Biochemist: The target is the ferredoxin component of the naphthalene 1,2-dioxygenase system from Alphaproteobacteria.

Target sequence: MQRLGHLPAISEGRWMFVASSDEVQEGIPFAIEIEGYSMVLCRVAGDEYYATDNLCTHGNALLSEGWLEGCVIECPLHAGQFDVRTGKALCAPVEQDLRIYPVEVRKNEVFVLLPPE

Starting minibinder sequence: QSLAEVLKSMGFEVEAREPQPVKRGGRIVDILQIRAVVKIPGLAMSVQARSSEEFVEKAKEKFKEVVLDEPELSEEEKEELIEEFAEKADEVNQ

This is the structural model for those sequences.
């Protein structure tokens, strides 16, 4: 089940539409480029959606081109791993966590929360 | 011969998933996922594409990128691997 909820007030950030839910398949990372943010959207366990920075914190590689298995995404360049639910770096060579972005799904539309301007 | 078989023939450990048809921009595209581990643990490659021709070109580009960034390969070894993979990958469409 996705995070219960309500889109927060505008002063808490900006909800942005990024994809229809039928474009996001379980186990296949989905790249998002919006307003200068580069993010990866991961669908896990059929209906849980998580969004993190797309740039691997160790090197110049995009996690959307990596290997998603369960809740773990593996960087395609040096095999650093992250938990997509928390952004936590799980193994060498990655040591820094990814930024995470709240995700809400309404009807068949997926939204991510961008930070305030 | 699939790209997974090409990579295995070059000495990589490979995990590949069945192509998945997914909707992108109102079109159905095939997504192929290949994870290849080079001689040094922890190196992986994943490729997504909308057609078999696009897939082969993306796989060649990604392979080159991964190999060039590998610090334990000499420049000569990098060149040989990149060339060998490109030649074998082009044969996949045959």
């Amino acid at each position: 089940m996705q995070r219960l909820g309500h889109l927060p007030a505008i002063s808490e950030g900006r909800w942005m539409f990024v994809a229809s839910s039928d474009e996001v398949q379980e186990g296949i990372p989905f790249a998002i480029e919006i307003e200068g943010y580069s993010m990866v959207l991961c669908r896990v366990a059929g209906d849980e959606y998580y969004a993190t920075d797309n740039l691997c914190t160790h090197g110049n590689a995009l996690l959307s081109e990596g290997w998603l298995e369960g809740c773990v995404i593996e960087c395609p360049l040096h095999a650093g791993q992250f938990d997509v639910r928390t952004g936590k770096a799980l193994c060498a060579p990655v040591e820094q966590d990814l930024r995470i972005y709240p995700v809400e799904v309404r009807k068949n539309e997926v939204f991510v929360l961008l930070p305030p301007e | 011969q699939s790209l997974a078989e090409v990579l295995k023939s070059m000495g990589f450990e490979v995990e590949a998933r069945e192509p998945q048809p997914v909707k992108r921009g109102g079109r159905i595209v095939d997504i192929l996922q290949i994870r290849a581990v080079v001689k040094i643990p922890g190196l992986a490659m994943s490729v997504q594409a909308r057609s078999s021709e696009e897939f082969v070109e993306k796989a060649k580009e990604k392979f080159k990128e991964v190999v060039l960034d590998e610090p334990e390969l000499s420049e000569e070894e990098k060149e040989e691997l990149i060339e060998e993979f490109a030649e074998k990958a082009d044969e996949v469409n045959q």

Structural biologist: The structures here are computed, so every effect on binding is a prediction rather than a measurement.

Biochemist: The first candidate carries Lys62His, in the binder's second helix, where lysine forms a salt bridge with target Glu65. What happens?

Structural biologist: Predicted affinity rises sharply, and this becomes the parent. His62 hydrogen-bonds to target Glu65 and rests against target Pro76 and Leu77. The binder's fourth strand also gains hydrogen bonds: Ala44 pairs backbones with target His78, and Gln48 reaches the backbones of target Pro29 and Ser64. The compact ring probably fits against the target's loop while keeping a polar link to the glutamate.

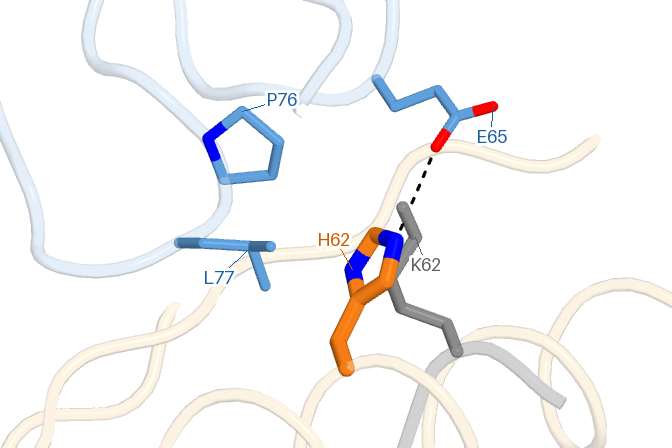
Lys62His beside target Glu65, Pro76 and Leu77, with the old side chain gray, the new one orange and target residues blue. Dashes in these pictures mark polar contacts in a single prediction; the text counts only contacts that most of the models share.

Biochemist: What about Ile28Thr, in the binder's third strand? The isoleucine has no lasting contact with the target.

Structural biologist: It is strongly disfavored by the calculation. Threonine makes no lasting contact either, so the interface offers no explanation. The larger hydrophobic side chain may help support the binder's own sheet.

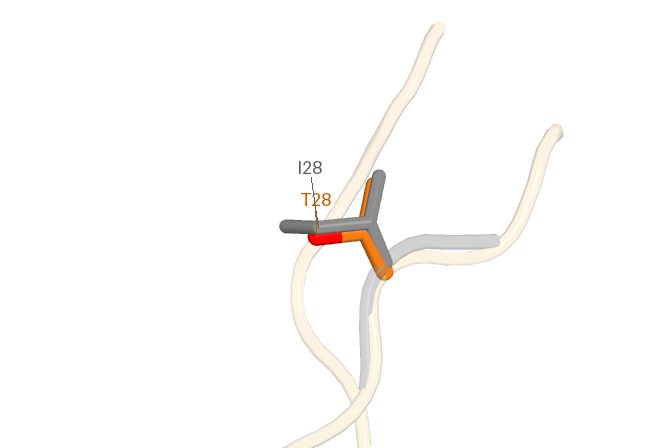
Ile28Thr, with no target residue near enough to draw.

Biochemist: Glu87Lys reverses a charge in the binder's third helix, at a position that doesn't engage the target.

Structural biologist: Predicted affinity decreases, so the parent keeps glutamate. Lysine also stays clear of the target. The reversal might upset charge pairing within the binder, but the contacts don't show a cause.

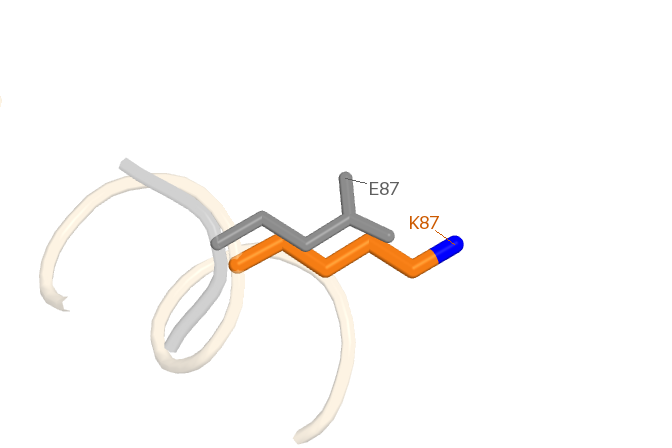
Glu87Lys, with no target residue in drawing range.

Biochemist: Binder Val66, in the second helix, lies against target Leu77 and His78. How does Val66Thr fare?

Structural biologist: Predicted affinity is essentially unchanged, and valine stays. Threonine only grazes those residues. It has nearly the shape of valine, which may be why a hydroxyl in place of a methyl is tolerated despite the looser contact.

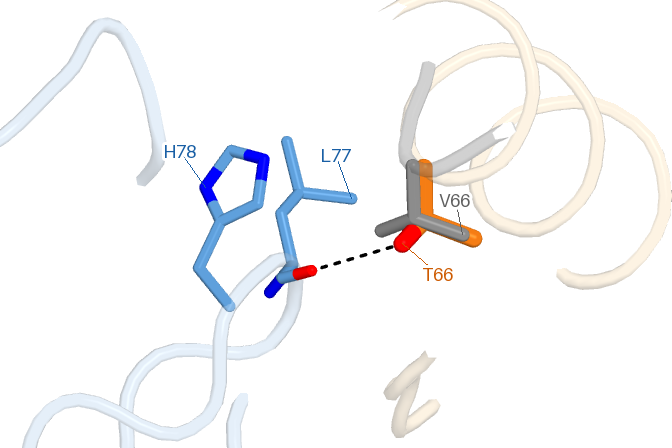
Val66Thr with target Leu77 and His78.

Biochemist: In the binder's first strand, Arg17 hydrogen-bonds to the backbones of target Gly27 and Leu68 and leans on Trp67. What does Arg17Met do?

Structural biologist: It is expected to reduce affinity greatly. The model cannot place this candidate on the target reliably, so there are no new contacts to read. Methionine is long and flexible, but lacks the guanidinium group that donates hydrogen bonds, which likely helps anchor this strand.

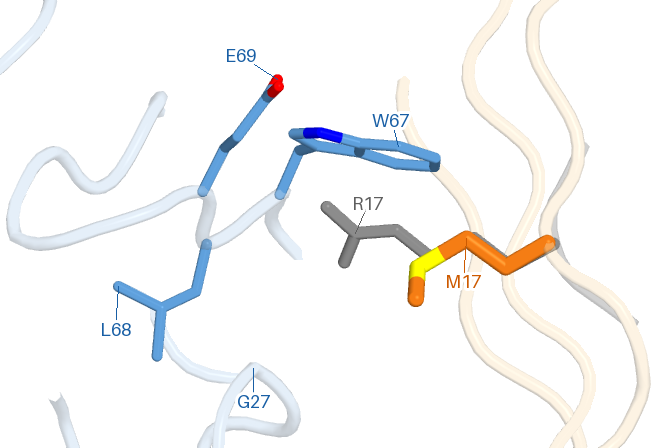
Arg17Met with target Gly27, Trp67, Leu68 and Glu69.

Biochemist: And Val47Ser? That valine, in the binder's fourth strand, only brushes target Glu65.

Structural biologist: This candidate underperforms badly in silico. Serine brushes the same residue, but binder Ala44 loses its backbone bond with target His78, and binder Gln48 loses its backbone bond and packing with target Glu65. Valine favors strand geometry more than serine does, so it probably keeps its neighbors aligned.

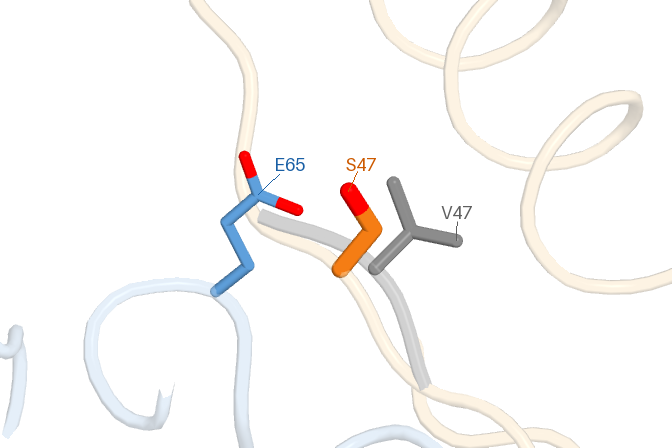
Val47Ser near target Glu65.

Biochemist: Arg35, in the binder's third strand, sits against target Trp67 and Glu74 and forms a salt bridge with the latter. What follows from Arg35Ile?

Structural biologist: Predicted affinity falls steeply, and no trustworthy bound arrangement emerges. Isoleucine suits a strand, but it is short and uncharged, so it presumably cannot both cover the tryptophan and pair with the glutamate.

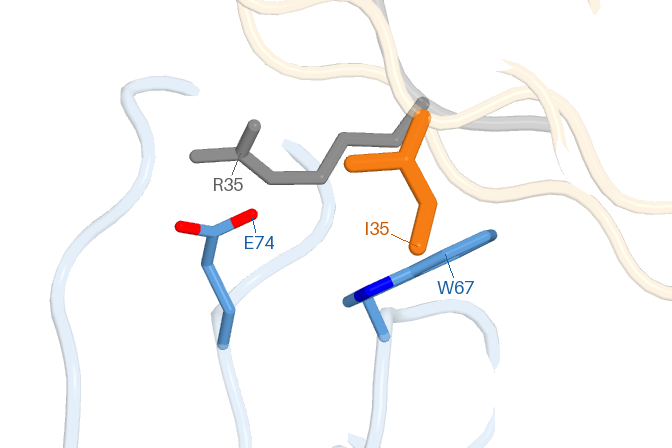
Arg35Ile, laid onto the parent's pose, with target Trp67 and Glu74.

Biochemist: Next is Asp69His, in the binder's second helix. In the parent, this aspartate touches target His78 and hydrogen-bonds to it.

Structural biologist: The calculation heavily disfavors it. His69 scarcely reaches target His78, the hydrogen bond is gone, and binder Gln48 loses its backbone pairing with target Glu65. A small carboxylate seems a better partner for the target's histidine than another bulky ring.

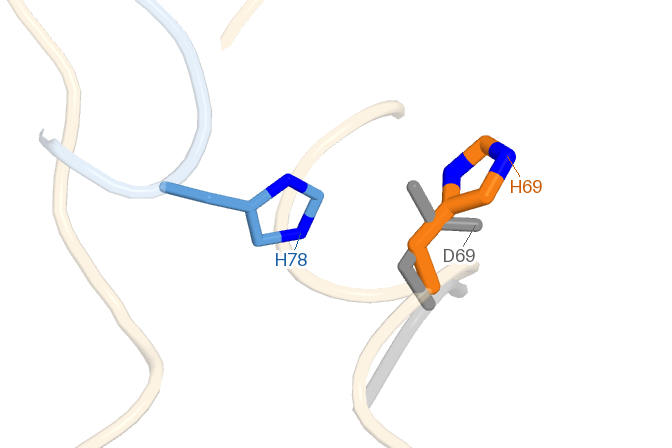
Asp69His with target His78.

Biochemist: Binder Lys23, in the second strand, makes a salt bridge with target Asp22 and contacts target Glu23. How about Lys23Leu?

Structural biologist: Here predicted affinity decreases a great deal. Leucine still lies against target Glu23, but cannot form the salt bridge. This acidic patch apparently calls for a positive charge, and hydrocarbon contact alone is a poor substitute.

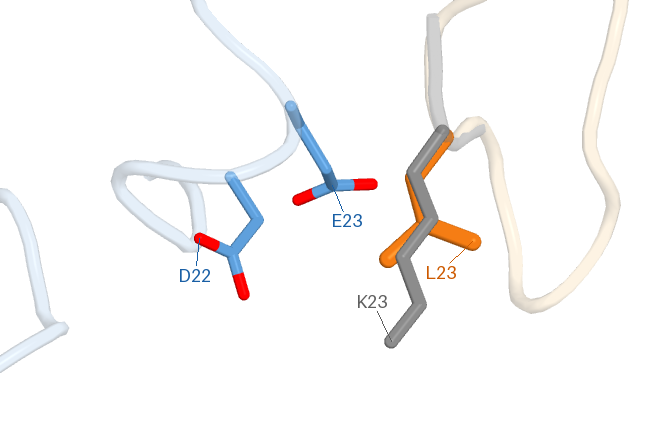
Lys23Leu with target Asp22 and Glu23.

Biochemist: Glu15, in the binder's first strand, rests on target Trp67 and is close to the like charge of target Glu69. What is the effect of Glu15Gly?

Structural biologist: A large fall in predicted affinity, with the binder's placement left uncertain. Glycine removes any repulsion, but also removes the side chain that meets the tryptophan, and it tends to destabilize strands. Either cost could outweigh the relief.

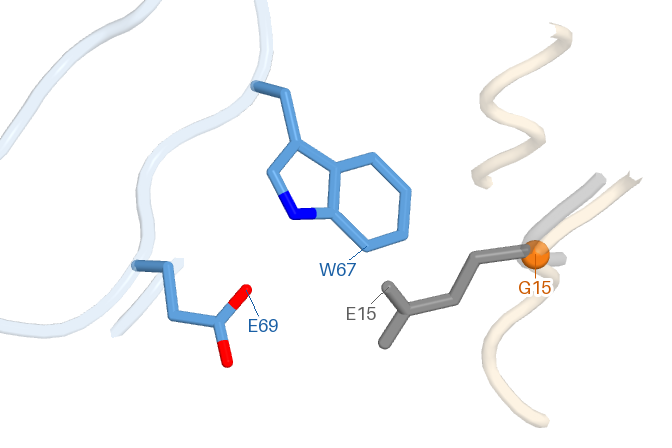
Glu15Gly with target Trp67 and Glu69.

Biochemist: The binder's own Glu65, in its second helix, contacts target Leu77. What comes of Glu65His?

Structural biologist: It underperforms the parent by a wide margin in silico. Histidine still contacts target Leu77, so the contacts don't account for the result. Glutamate's charge or its stronger preference for helices may matter.

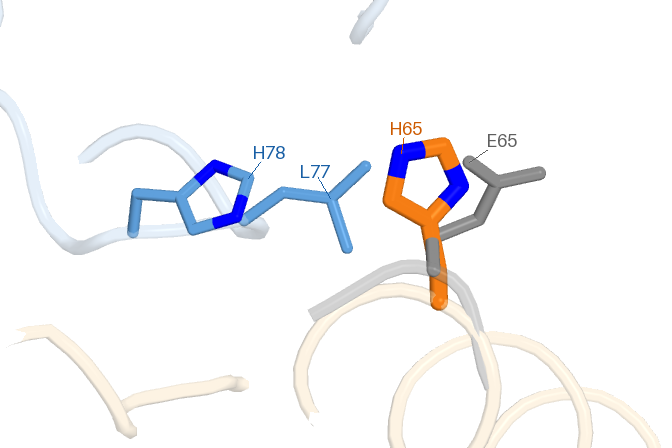
Binder Glu65His with target Leu77 and His78.

Biochemist: Arg35Gln puts a polar side chain where the binder's arginine meets target Trp67 and Glu74. What is the prediction?

Structural biologist: Affinity is expected to drop sharply, and the model settles on no dependable complex. Glutamine can hydrogen-bond, but like isoleucine it is neutral and shorter than arginine. Together, these candidates suggest that the site needs arginine's reach, its positive charge or both.

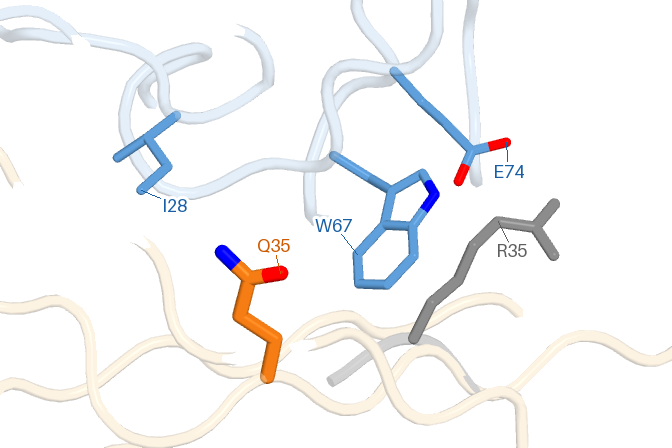
Arg35Gln, superimposed on the parent's pose, with target Ile28, Trp67 and Glu74.

Biochemist: Ser46, in the binder's fourth strand, shares a backbone hydrogen bond with target Pro76. Does Ser46Thr change anything?

Structural biologist: Predicted affinity falls markedly. Threonine keeps that bond and adds contact with target Trp67. However, binder Gly25, Ala44 and Gln48 lose their hydrogen bonds to target Glu23, His78 and Pro29, respectively. The extra methyl probably crowds a tight spot and shifts the binder, so a local gain costs contacts farther away.

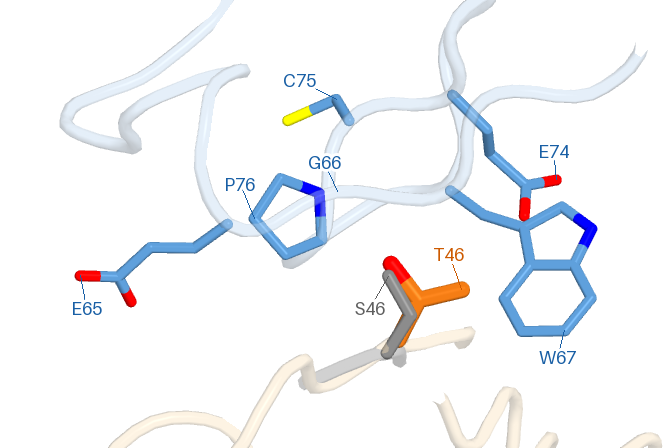
Ser46Thr with target Glu65, Gly66, Trp67, Glu74, Cys75 and Pro76.

Biochemist: What about Pro21Ile, in the binder's second strand? The proline makes only glancing contact with target Gln25.

Structural biologist: That mutation is strongly disfavored by the calculation. Isoleucine has no persistent target contact, and binder Lys23 loses its salt bridge with target Asp22. The backbone bonds from binder Ala44 to target His78 and from binder Gln48 to target Glu65 also disappear. Proline's rigidity may set the strand's path and thereby how the binder sits.

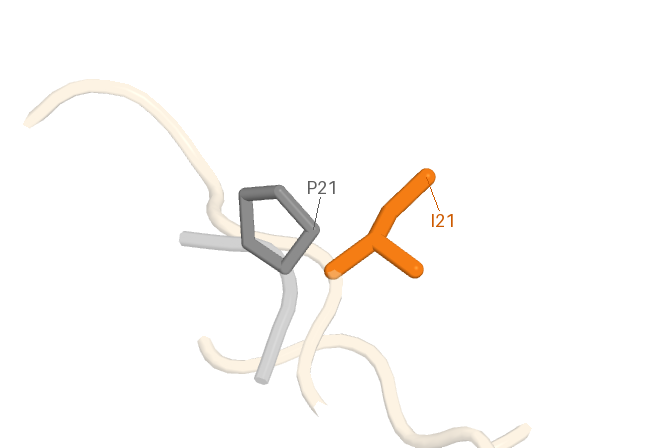
Pro21Ile, with no target residue close enough to show.

Biochemist: Glu65Ser shortens the binder's helical glutamate that lies against target Leu77. How does it compare with the parent?

Structural biologist: Its predicted affinity is far lower. Serine no longer holds contact with the target. Binder His62 gains packing against target Glu65, but binder Gln48 loses its packing and backbone bond there, and binder Ala44 loses its bond to target His78. Since histidine keeps the leucine contact and is also disfavored, the common cause may be loss of glutamate's charge or helix support.

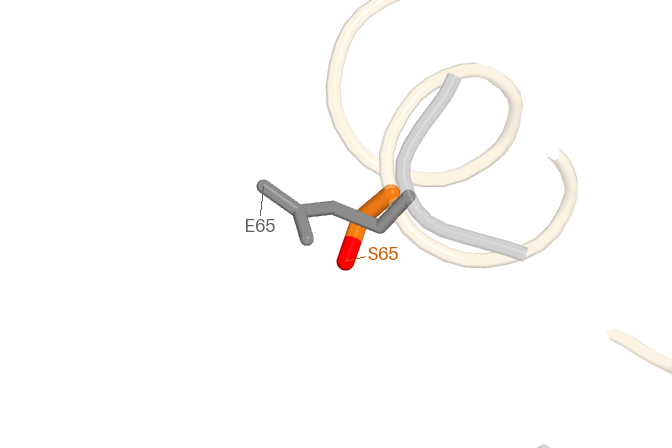
Binder Glu65Ser, with the old binder laid onto the new pose and no target residue near enough to draw.

Biochemist: Binder Ala44, in the fourth strand, nestles against target His78 and pairs with its backbone. What does Ala44Val do?

Structural biologist: It is expected to reduce affinity substantially. Valine contacts target Ala79 instead. Binder Ser46 now touches target Gly66 but loses its backbone bond with Pro76, while binder Gln33 and Arg35 lose packing against target Trp67 and Glu74, respectively. A branched side chain seems too bulky for such a close approach of the backbones.

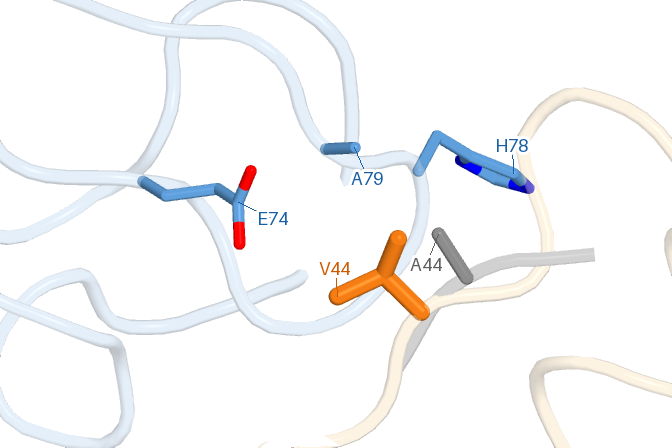
Ala44Val with target Glu74, His78 and Ala79.

Biochemist: Val38Ala trims a binder loop residue that has no sustained contact with the target. What happens?

Structural biologist: Predicted affinity increases, and this candidate becomes the parent. Alanine doesn't engage the target either, but the backbone of nearby binder Gly42 gains a hydrogen bond to target His78. The smaller side chain may let the loop settle closer, though that is an inference.

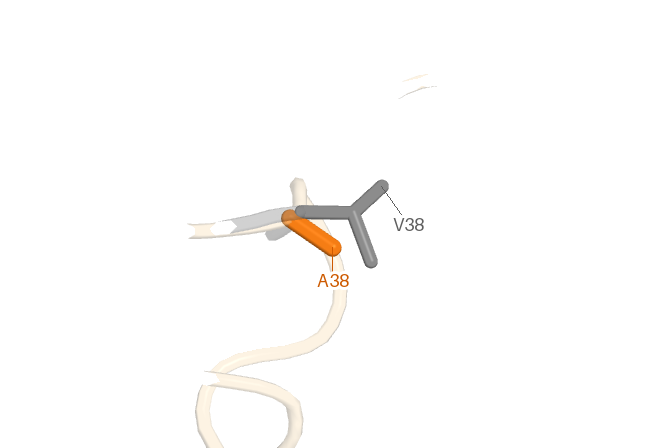
Val38Ala, with no target residue within drawing distance.

Biochemist: Which design comes out best overall?

Structural biologist: The one carrying Lys62His and Val38Ala. It far outperforms the starting design in silico, and its interface is modeled with confidence.

Final sequence: QSLAEVLKSMGFEVEAREPQPVKRGGRIVDILQIRAVAKIPGLAMSVQARSSEEFVEKAKEHFKEVVLDEPELSEEEKEELIEEFAEKADEVNQ

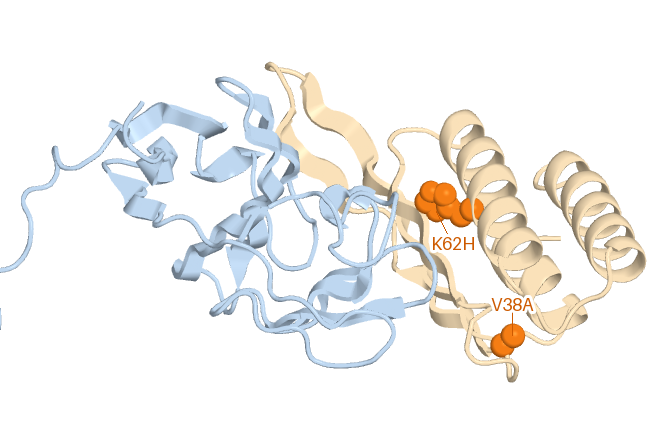
The whole final complex, with the target pale blue, the binder pale orange and the side chains that differ from the start as orange spheres.

Biochemist: So what does this target want from a binder?

Structural biologist: The predictions favor long, charged side chains around target Trp67. Binder Arg17 bonds to the target backbone, Arg35 pairs with target Glu74, and both join Glu15 in lying against the tryptophan. At the acidic patch around target Asp22, they favor the positive charge of binder Lys23.

Along the target loop from Pro76 to His78, they favor small residues, binder Ala44 and Ser46, that leave room for backbone hydrogen bonds. The binder's second helix meets the same loop through His62, which also bonds to target Glu65, along with its own Glu65, a valine-sized residue at 66, and Asp69 as a partner for target His78.

Away from close contact, the calculations prefer alanine at binder position 38 and keeping Pro21, Ile28, Val47 and Glu87. They argue against neutralizing the charged interface residues, adding bulk where the backbones meet, and assuming that a residue is free to change because it hardly contacts the target.